Substitutions in a minibinder against a Streptomyces primase/polymerase

The target is the N-terminal region of a bifunctional DNA primase/polymerase from Streptomyces.

Target sequence: MRAYFLLYAPYGPDMATPENTPRRWAPFLDPDGSTLDRLRHAGPGSTSLVPVGSAWDTVGGRWEALVITPLERGLAALDALDLPLDGGHPVIADHARSELIVLVPEGTAARAVDGGPQAVRALTAGTWLVVPHGPTGGYVAEWLSRPTPGGARYVDPVRLCEAVLAAEARREEHARAC

Starting binder sequence: TEEEELLVIELIRIKQQGNDPGSVEKIAKELKKKIKKQTPSQLEKGLDKIMEMAAENEKPLPISEVIKMLKE

The predicted pose of the binder on its target:
């Protein structure tokens, strides 16, 4: 019955890999050359200054933000949450400083980072954010995902911080293997 | 003007993350080389006023417009 077992029972040690994590956001870490050219040459009108906590028409109301450094960790966190690219979640990349900016509901940013990951900082009222101007923006502020016309569908800031912590733990484990 | 945009954005972000007087002064001096009508101190104070106005107005202010206002 050995041959029957080989046909109907998969052999081998469990070679489970971490590849069950989606890779929707990770490709934004390394845009292709034509994309980089477009972002770098978008010009001085490609960005705007906007007060945090303002009534910003693009997001459909008042907002706050989480800033995740480095960009790779923020992208990995979004992949771990399995968020769709077209879900209306407001997500901005700053390629020049290697940061991910995720917009969150007003009043939620500071609480979400309290006692949480050091890679994440909150932006609340009393400061400003450099944001994309127009449909895409530029190299220092690019929309990776835009709010829907009906307004933002915010990422849960607590779940995002948990995902960042998990991504940090995986990076530290890998670094020890070197 | 791209250089001016990057310098203005860098200055805004350093001020957002907390005060580092040495870094702020360095960037303001580089910006002065592009906007020669004003001293570095005047550029820094001018930017502070523009950012205060933007906060009160609650509308996105294009960085190109910030640069124009600094050049007046």
């Amino acid at each position: 019955m050995r041959a029957y077992f080989l046909l109907y029972a998969p052999y081998g040690p469990d070679m489970a890999t971490p590849e069950n994590t989606p890779r929707r956001w990770a490709p934004f870490l390394d845009p292709d050359g034509s994309t980089l050219d477009r972002l770098r040459h978008a010009g001085p009108g490609s960005t705007s200054l906007v007060p945090v906590g303002s009534a910003w028409d693009t997001v459909g109301g008042r907002w706050e933000a989480l800033v995740i450094t480095p960009l790779e960790r923020g992208l990995a966190a979004l992949d771990a949450l399995d968020l769709p690219l077209d879900g209306g979640h407001p997500v901005i990349a700053d390629h020049a400083r290697s940061e991910l900016i995720v917009l969150v509901p007003e009043g939620t940013a500071a609480r979400a980072v309290d006692g949480g990951p050091q890679a994440v900082r909150a932006l609340t009222a009393g400061t400003w954010l450099v944001v994309p101007h127009g449909p895409t923006g530029g190299y220092v502020a690019e929309w990776l995902s835009r709010p829907t016309p009906g307004g933002a569908r915010y990422v849960d800031p607590v779940r995002l911080c948990e995902a960042v912590l998990a991504a940090e733990a995986r990076r530290e484990e890998h670094a020890r293997a070197c | 003007t791209e250089e001016e945009e990057l310098l203005v954005i860098e200055l805004i972000r350093i001020k957002q993350q907390g005060n580092d007087p040495g870094s702020v002064e360095k960037i303001a001096k580089e910006l002065k080389k592009k906007i020669k009508k004003q001293t570095p101190s005047q550029l820094e104070k001018g930017l502070d006023k523009i950012m205060e106005m933007a906060a009160e107005n609650e509308k996105p202010l294009p960085i190109s417009e910030v640069i124009k206002m600094l050049k007046e």

All structures here are modeled, so every effect on binding is a prediction, not a measurement.

Mutant 1. The E2K binder is predicted to engage the target about as strongly as the parent sequence. E2, in the binder's first helix, only grazes target R40 and G43. Lysine adds a hydrogen bond to the backbone of target A42, but this peripheral contact seems to count for little. E2 stays.

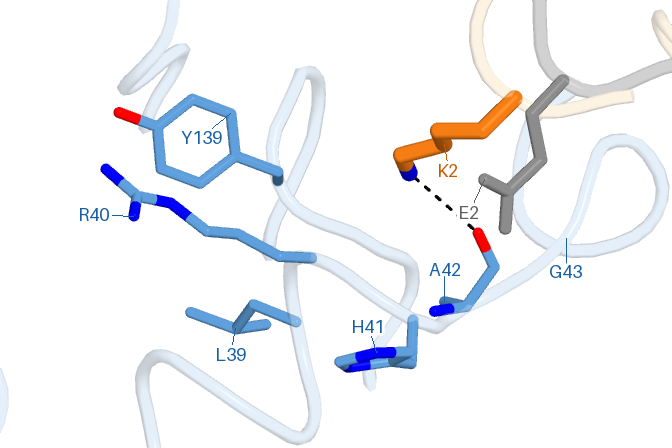
E2K near target R40, A42 and G43, with the old side chain in gray, the new one in orange and target residues in blue. The close-ups each come from a single predicted structure, whose polar contacts are dashed; the text counts only contacts that most of the models share.

Mutant 2. With E58D, the modeled hold on the target is neither tighter nor looser. E58, in a binder loop, rests against target S54 and forms a salt bridge with target R62. The shorter aspartate keeps the S54 contact and the negative charge but loses the bridge, apparently at little cost. The substitution is not kept.

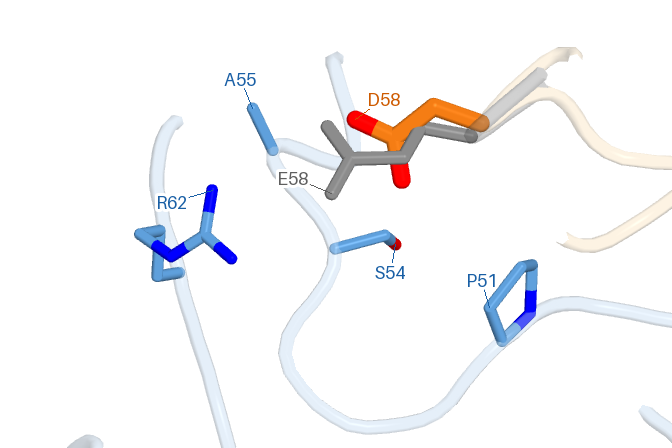
E58D with target S54, A55 and R62.

Mutant 3. In this model, L61I leaves the binder no better or worse at binding. Both residues make a backbone-to-backbone hydrogen bond from the binder's loop to L49 in a target strand. That bond does not involve the side chain, which probably explains the tolerance. L61 stays.

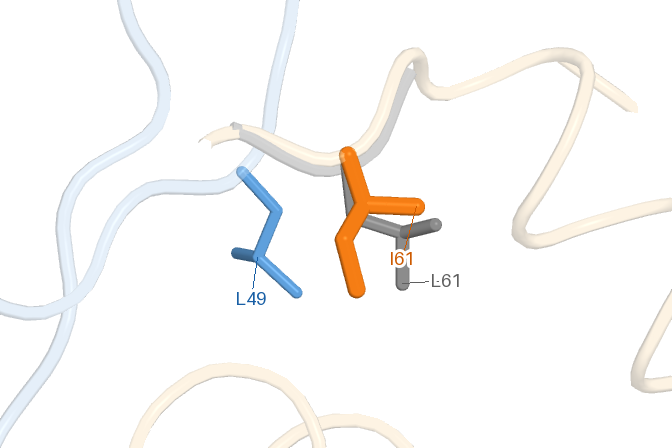
L61I beside target L49.

Mutant 4. The predicted change in binding for S64L is negligible. S64, in the binder's fourth helix, lies against target P44. The larger leucine also reaches target G45, and binder E5 gains a hydrogen bond to the G45 backbone. These additions bring no clear benefit, and the parent sequence is unchanged.

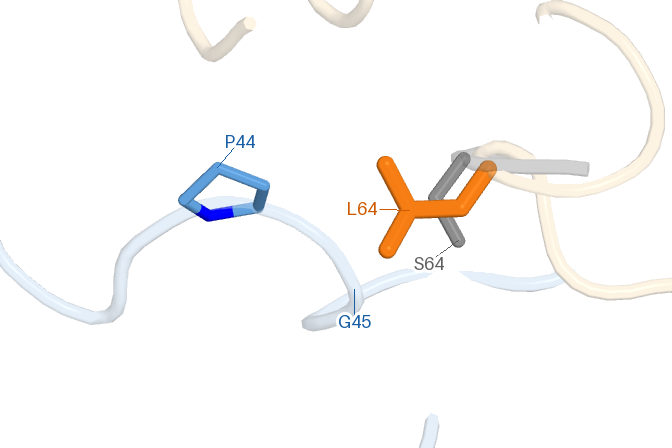
S64L with target P44 and G45.

Mutant 5. In the presence of E5R, modeled binding appears diminished. E5, in the binder's first helix, packs against target P44 and hydrogen-bonds to target T47. Arginine keeps the packing but loses the bond. That loss, or a positive charge placed near target R40, may account for the decline. E5 stays.

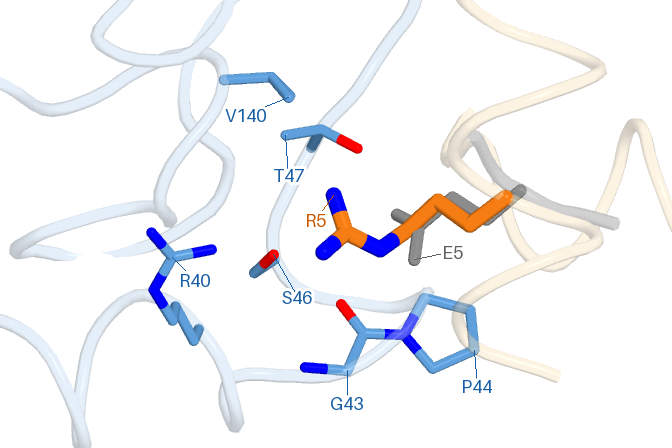
E5R among target R40, P44 and T47.

Mutant 6. The Q16S binder is predicted to engage the target far more strongly than the parent sequence. Q16, in the first helix, hydrogen-bonds to the backbone of target W128. Serine keeps such a bond and also packs against W128, while binder Q17 gains a hydrogen bond to target R121. The smaller side chain plausibly lets the helix settle closer to this strand. Q16S joins the parent sequence.

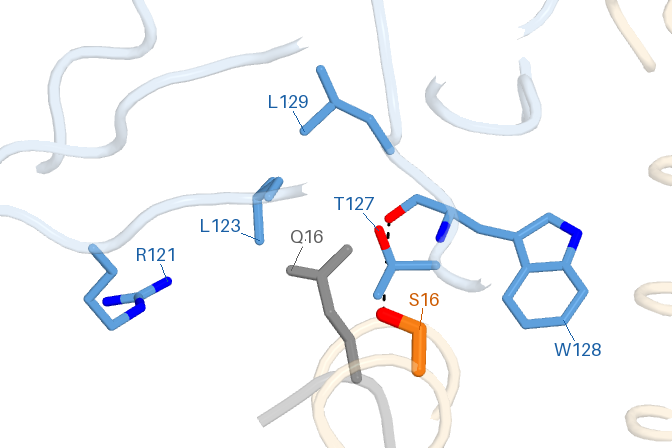
Q16S with target R121, T127 and W128.

Mutant 7. A55K makes the predicted hold neither tighter nor looser. In the binder's third helix, alanine and lysine both pack against target P51 and W128, the lysine presumably through its hydrocarbon stem. Binder S16 trades its W128 contacts for a backbone hydrogen bond to target T127, so its exact partners seem flexible. A55K is not kept.

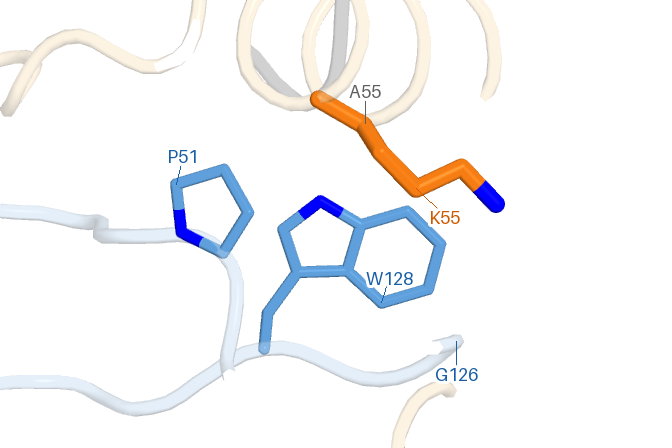
A55K beside target P51 and W128.

Mutant 8. Together, M51V and P62H appear in the model to leave the binder far worse at binding. M51, in the third helix, packs against target W128 and hydrogen-bonds to it through the backbone. Binder loop residue P62 only brushes target T47, S48 and H133. The mutant cannot be placed reliably on the target, so its contacts are unknown. Losing methionine's reach or proline's rigidity could be responsible, and neither substitution is kept.

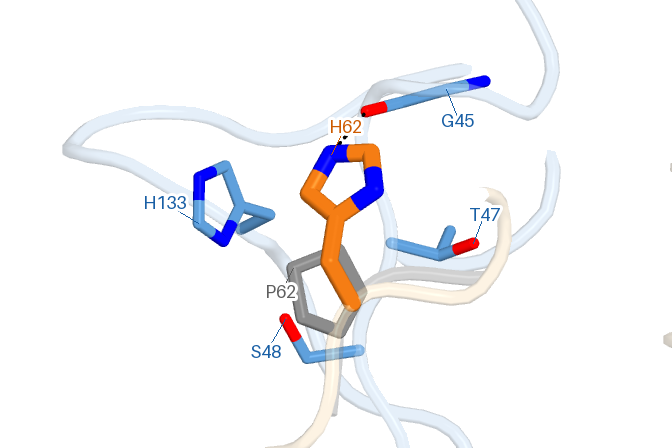
P62H near target T47, S48 and H133.

Mutant 9. The predicted change in binding for I63V is a decrease. I63, in the fourth helix, packs against target T47 and S48 and shares a backbone hydrogen bond with T47. Valine keeps these contacts, but binder S64 loses a backbone bond to target P44. One carbon fewer may fill the site less well, although the contacts show little of this. I63 stays.

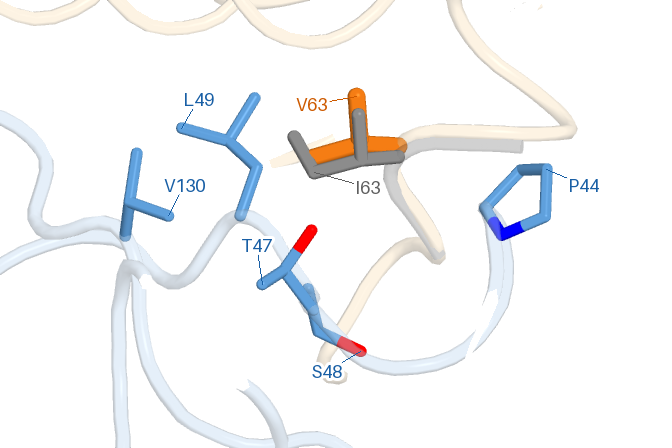
I63V with target P44, T47, S48 and L49.

Mutant 10. With R13H and L47F present, modeled binding appears diminished. R13, in the first helix, forms a salt bridge with target D94 and lies against target R97 despite their like charges. Histidine keeps only the R97 packing. Binder position 47, in the third helix, has no lasting target contact as either residue. Binder M51 and I63 gain packing on target L49, while binder S16 loses it on target W128. The cost cannot be assigned to either substitution, and both are dropped.

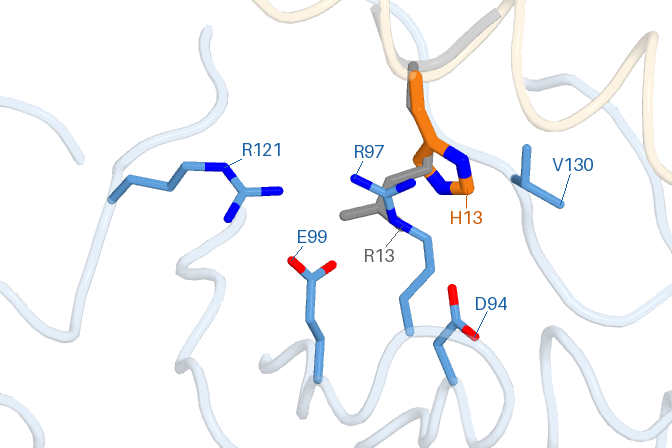
R13H with target D94 and R97.

Mutant 11. The binder carrying E58D and I63T is predicted to engage the target less strongly than the parent sequence. D58 keeps the contacts with target S54 and R62 this time and adds a hydrogen bond to the backbone of target A55. T63 exchanges packing on target T47 and S48 for further hydrogen bonds to T47, and binder A55 loses contact with target P51. Since E58D alone was neutral on an earlier parent, I63T is the likelier cause: polar bonds seem a poor replacement for isoleucine's hydrophobic bulk. Neither is kept.

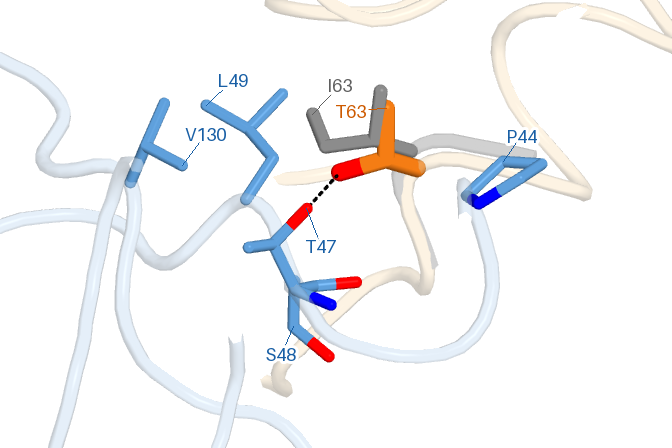
I63T with target T47, S48 and L49.

Mutant 12. With E2Y, the modeled hold is essentially unchanged. Binder E2 skims target R40 and H41, and tyrosine skims target R40 and Y139. The ring finds no firm packing at this edge of the interface, and E2 stays.

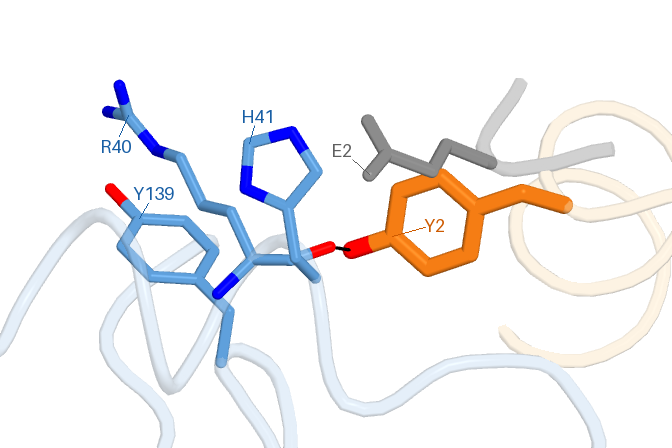
E2Y near target R40, H41 and Y139.

Mutant 13. In this model, E58M leaves the binder worse at binding. Methionine still rests against target S54 but cannot form a salt bridge with target R62. Aspartate was tolerated in mutant 2 even without that bridge, so a negative charge near R62 may matter more than a particular pairing. E58 stays.

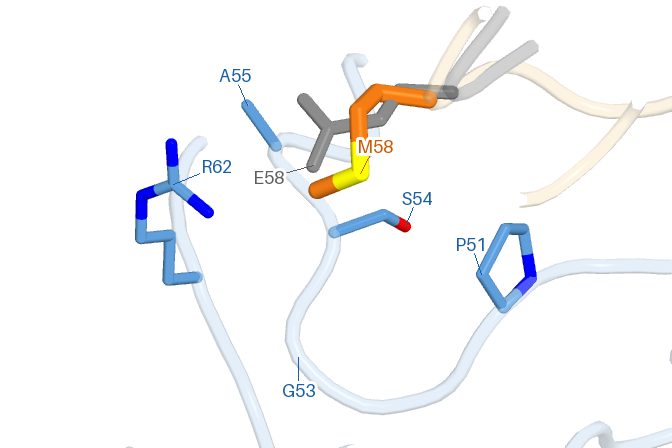
E58M with target S54 and R62.

Mutant 14. The predicted change in binding for P60E is an increase. P60, in the binder's loop, only packs against target W56. Glutamate packs against target S48 and W56 and hydrogen-bonds to both, probably using polar groups that proline cannot satisfy. Binder I9 and P62 gain packing on target T47 and H133, respectively, and binder S16 gains a backbone bond to target T127. The gain comes despite the loss of binder S16 packing on target W128, the binder Q17 bond to target R121 and the binder S64 backbone bond to target P44. P60E joins the parent sequence.

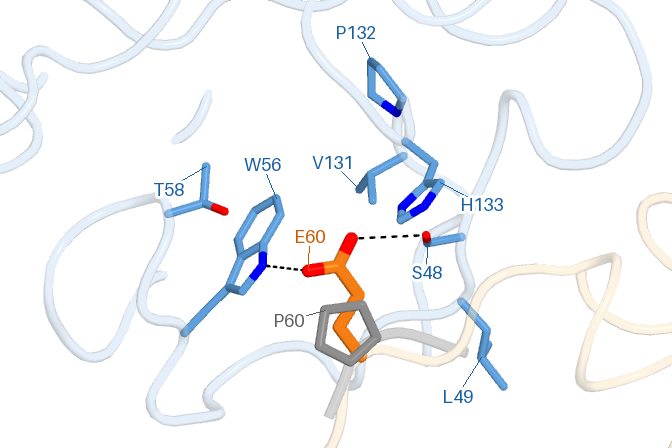
P60E with target S48, W56 and H133.

Mutant 15. In the presence of S16D and E58D, modeled binding appears diminished. Binder S16 bonds to target T127 through the backbone, whereas aspartate both hydrogen-bonds to T127 and packs against it. D58 retains target S54 and R62 and adds packing on target A55, while binder I63 loses contact with target L49. The earlier tolerance of E58D points to S16D, perhaps because a larger, charged group fits poorly here, but it is not tested alone. Both are dropped.

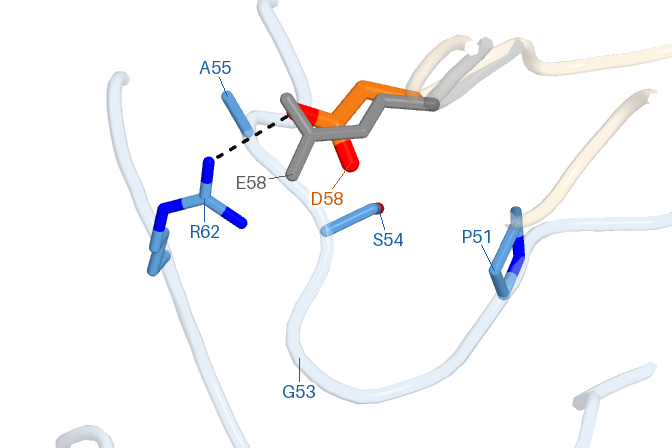
E58D with target S54, A55 and R62.

Mutant 16. On the current parent sequence, the E2Y binder is predicted to engage the target about as strongly as before. Glutamate grazes target R40 and G43, while tyrosine brushes target R40, P44, Y139 and V140. Spreading such light contacts more widely seems to add nothing, and E2 stays.

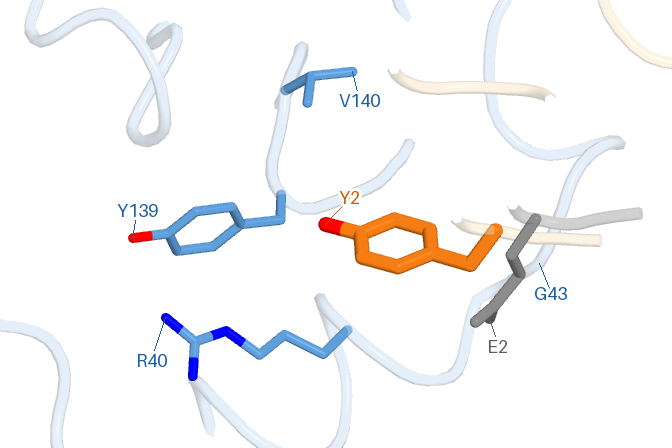
E2Y near target R40, Y139 and V140.

Mutant 17. R13F and A54V together give a tighter predicted hold. F13 gives up the salt bridge to target D94 and a hydrogen bond to the backbone of target V140, but keeps the packing on target R97 without the charge repulsion. An aromatic ring generally suits an arginine neighbor. In the third helix, A54 hardly reaches target L49 and P51, whereas valine packs against both. Binder I9 shifts from target T47 to V140, binder S16 regains packing on target W128, and binder Q17 again bonds to target R121. Binder A55 and P62 lose packing on target P51 and H133, respectively. Either substitution could supply the gain, and both are kept.

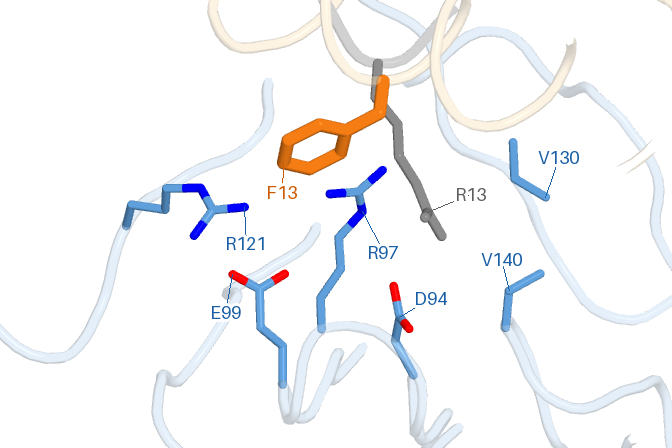
R13F with target D94, R97 and V140.

The best design carries R13F, Q16S, A54V and P60E. It is predicted to bind far better than the starting binder, and its interface is modeled with confidence.

Final binder sequence: TEEEELLVIELIFIKSQGNDPGSVEKIAKELKKKIKKQTPSQLEKGLDKIMEMVAENEKELPISEVIKMLKE

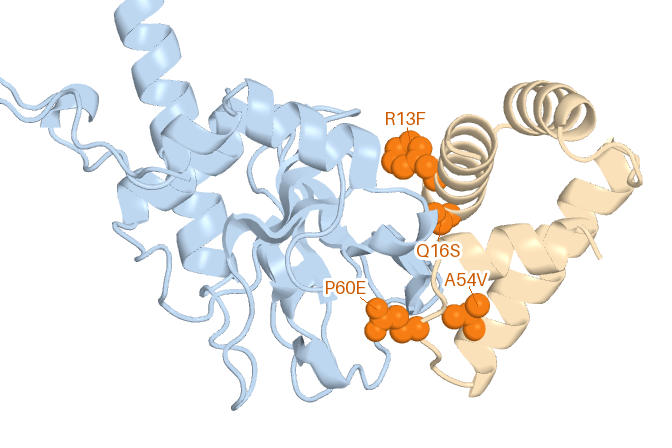
The final complex, with the target in pale blue, the binder in pale orange and side chains that differ from the start as orange spheres.

The predictions favor a binder that covers the target strands around L49 and W128 with hydrophobic side chains. Binder I9 and I12 meet target V130, binder I12 and V54 meet target L49, and binder M51 and A55 meet target W128. Backbone hydrogen bonds from binder L61 and I63 to target L49 and T47 secure the strand edge. Binder position 63 does best with isoleucine among the residues tried, and the small serine at 16 gives the largest predicted gain.

Around this core, the models favor glutamate at binder position 60, which in the final design bonds to target S48, W56 and H133. They also prefer an acidic residue at 58 near target R62, and glutamate over arginine at 5 beside target P44. Binder F13 against target R97 and binder V54 against target L49 and P51 are supported only as a pair.

The substitutions to avoid on these predictions are a smaller or polar residue at binder position 63, methionine at 58 and arginine at 5. The pairs R13H with L47F, S16D with E58D and especially M51V with P62H are also disfavored. Binder positions 2, 55, 61 and 64 tolerate the substitutions tried but gain nothing from them.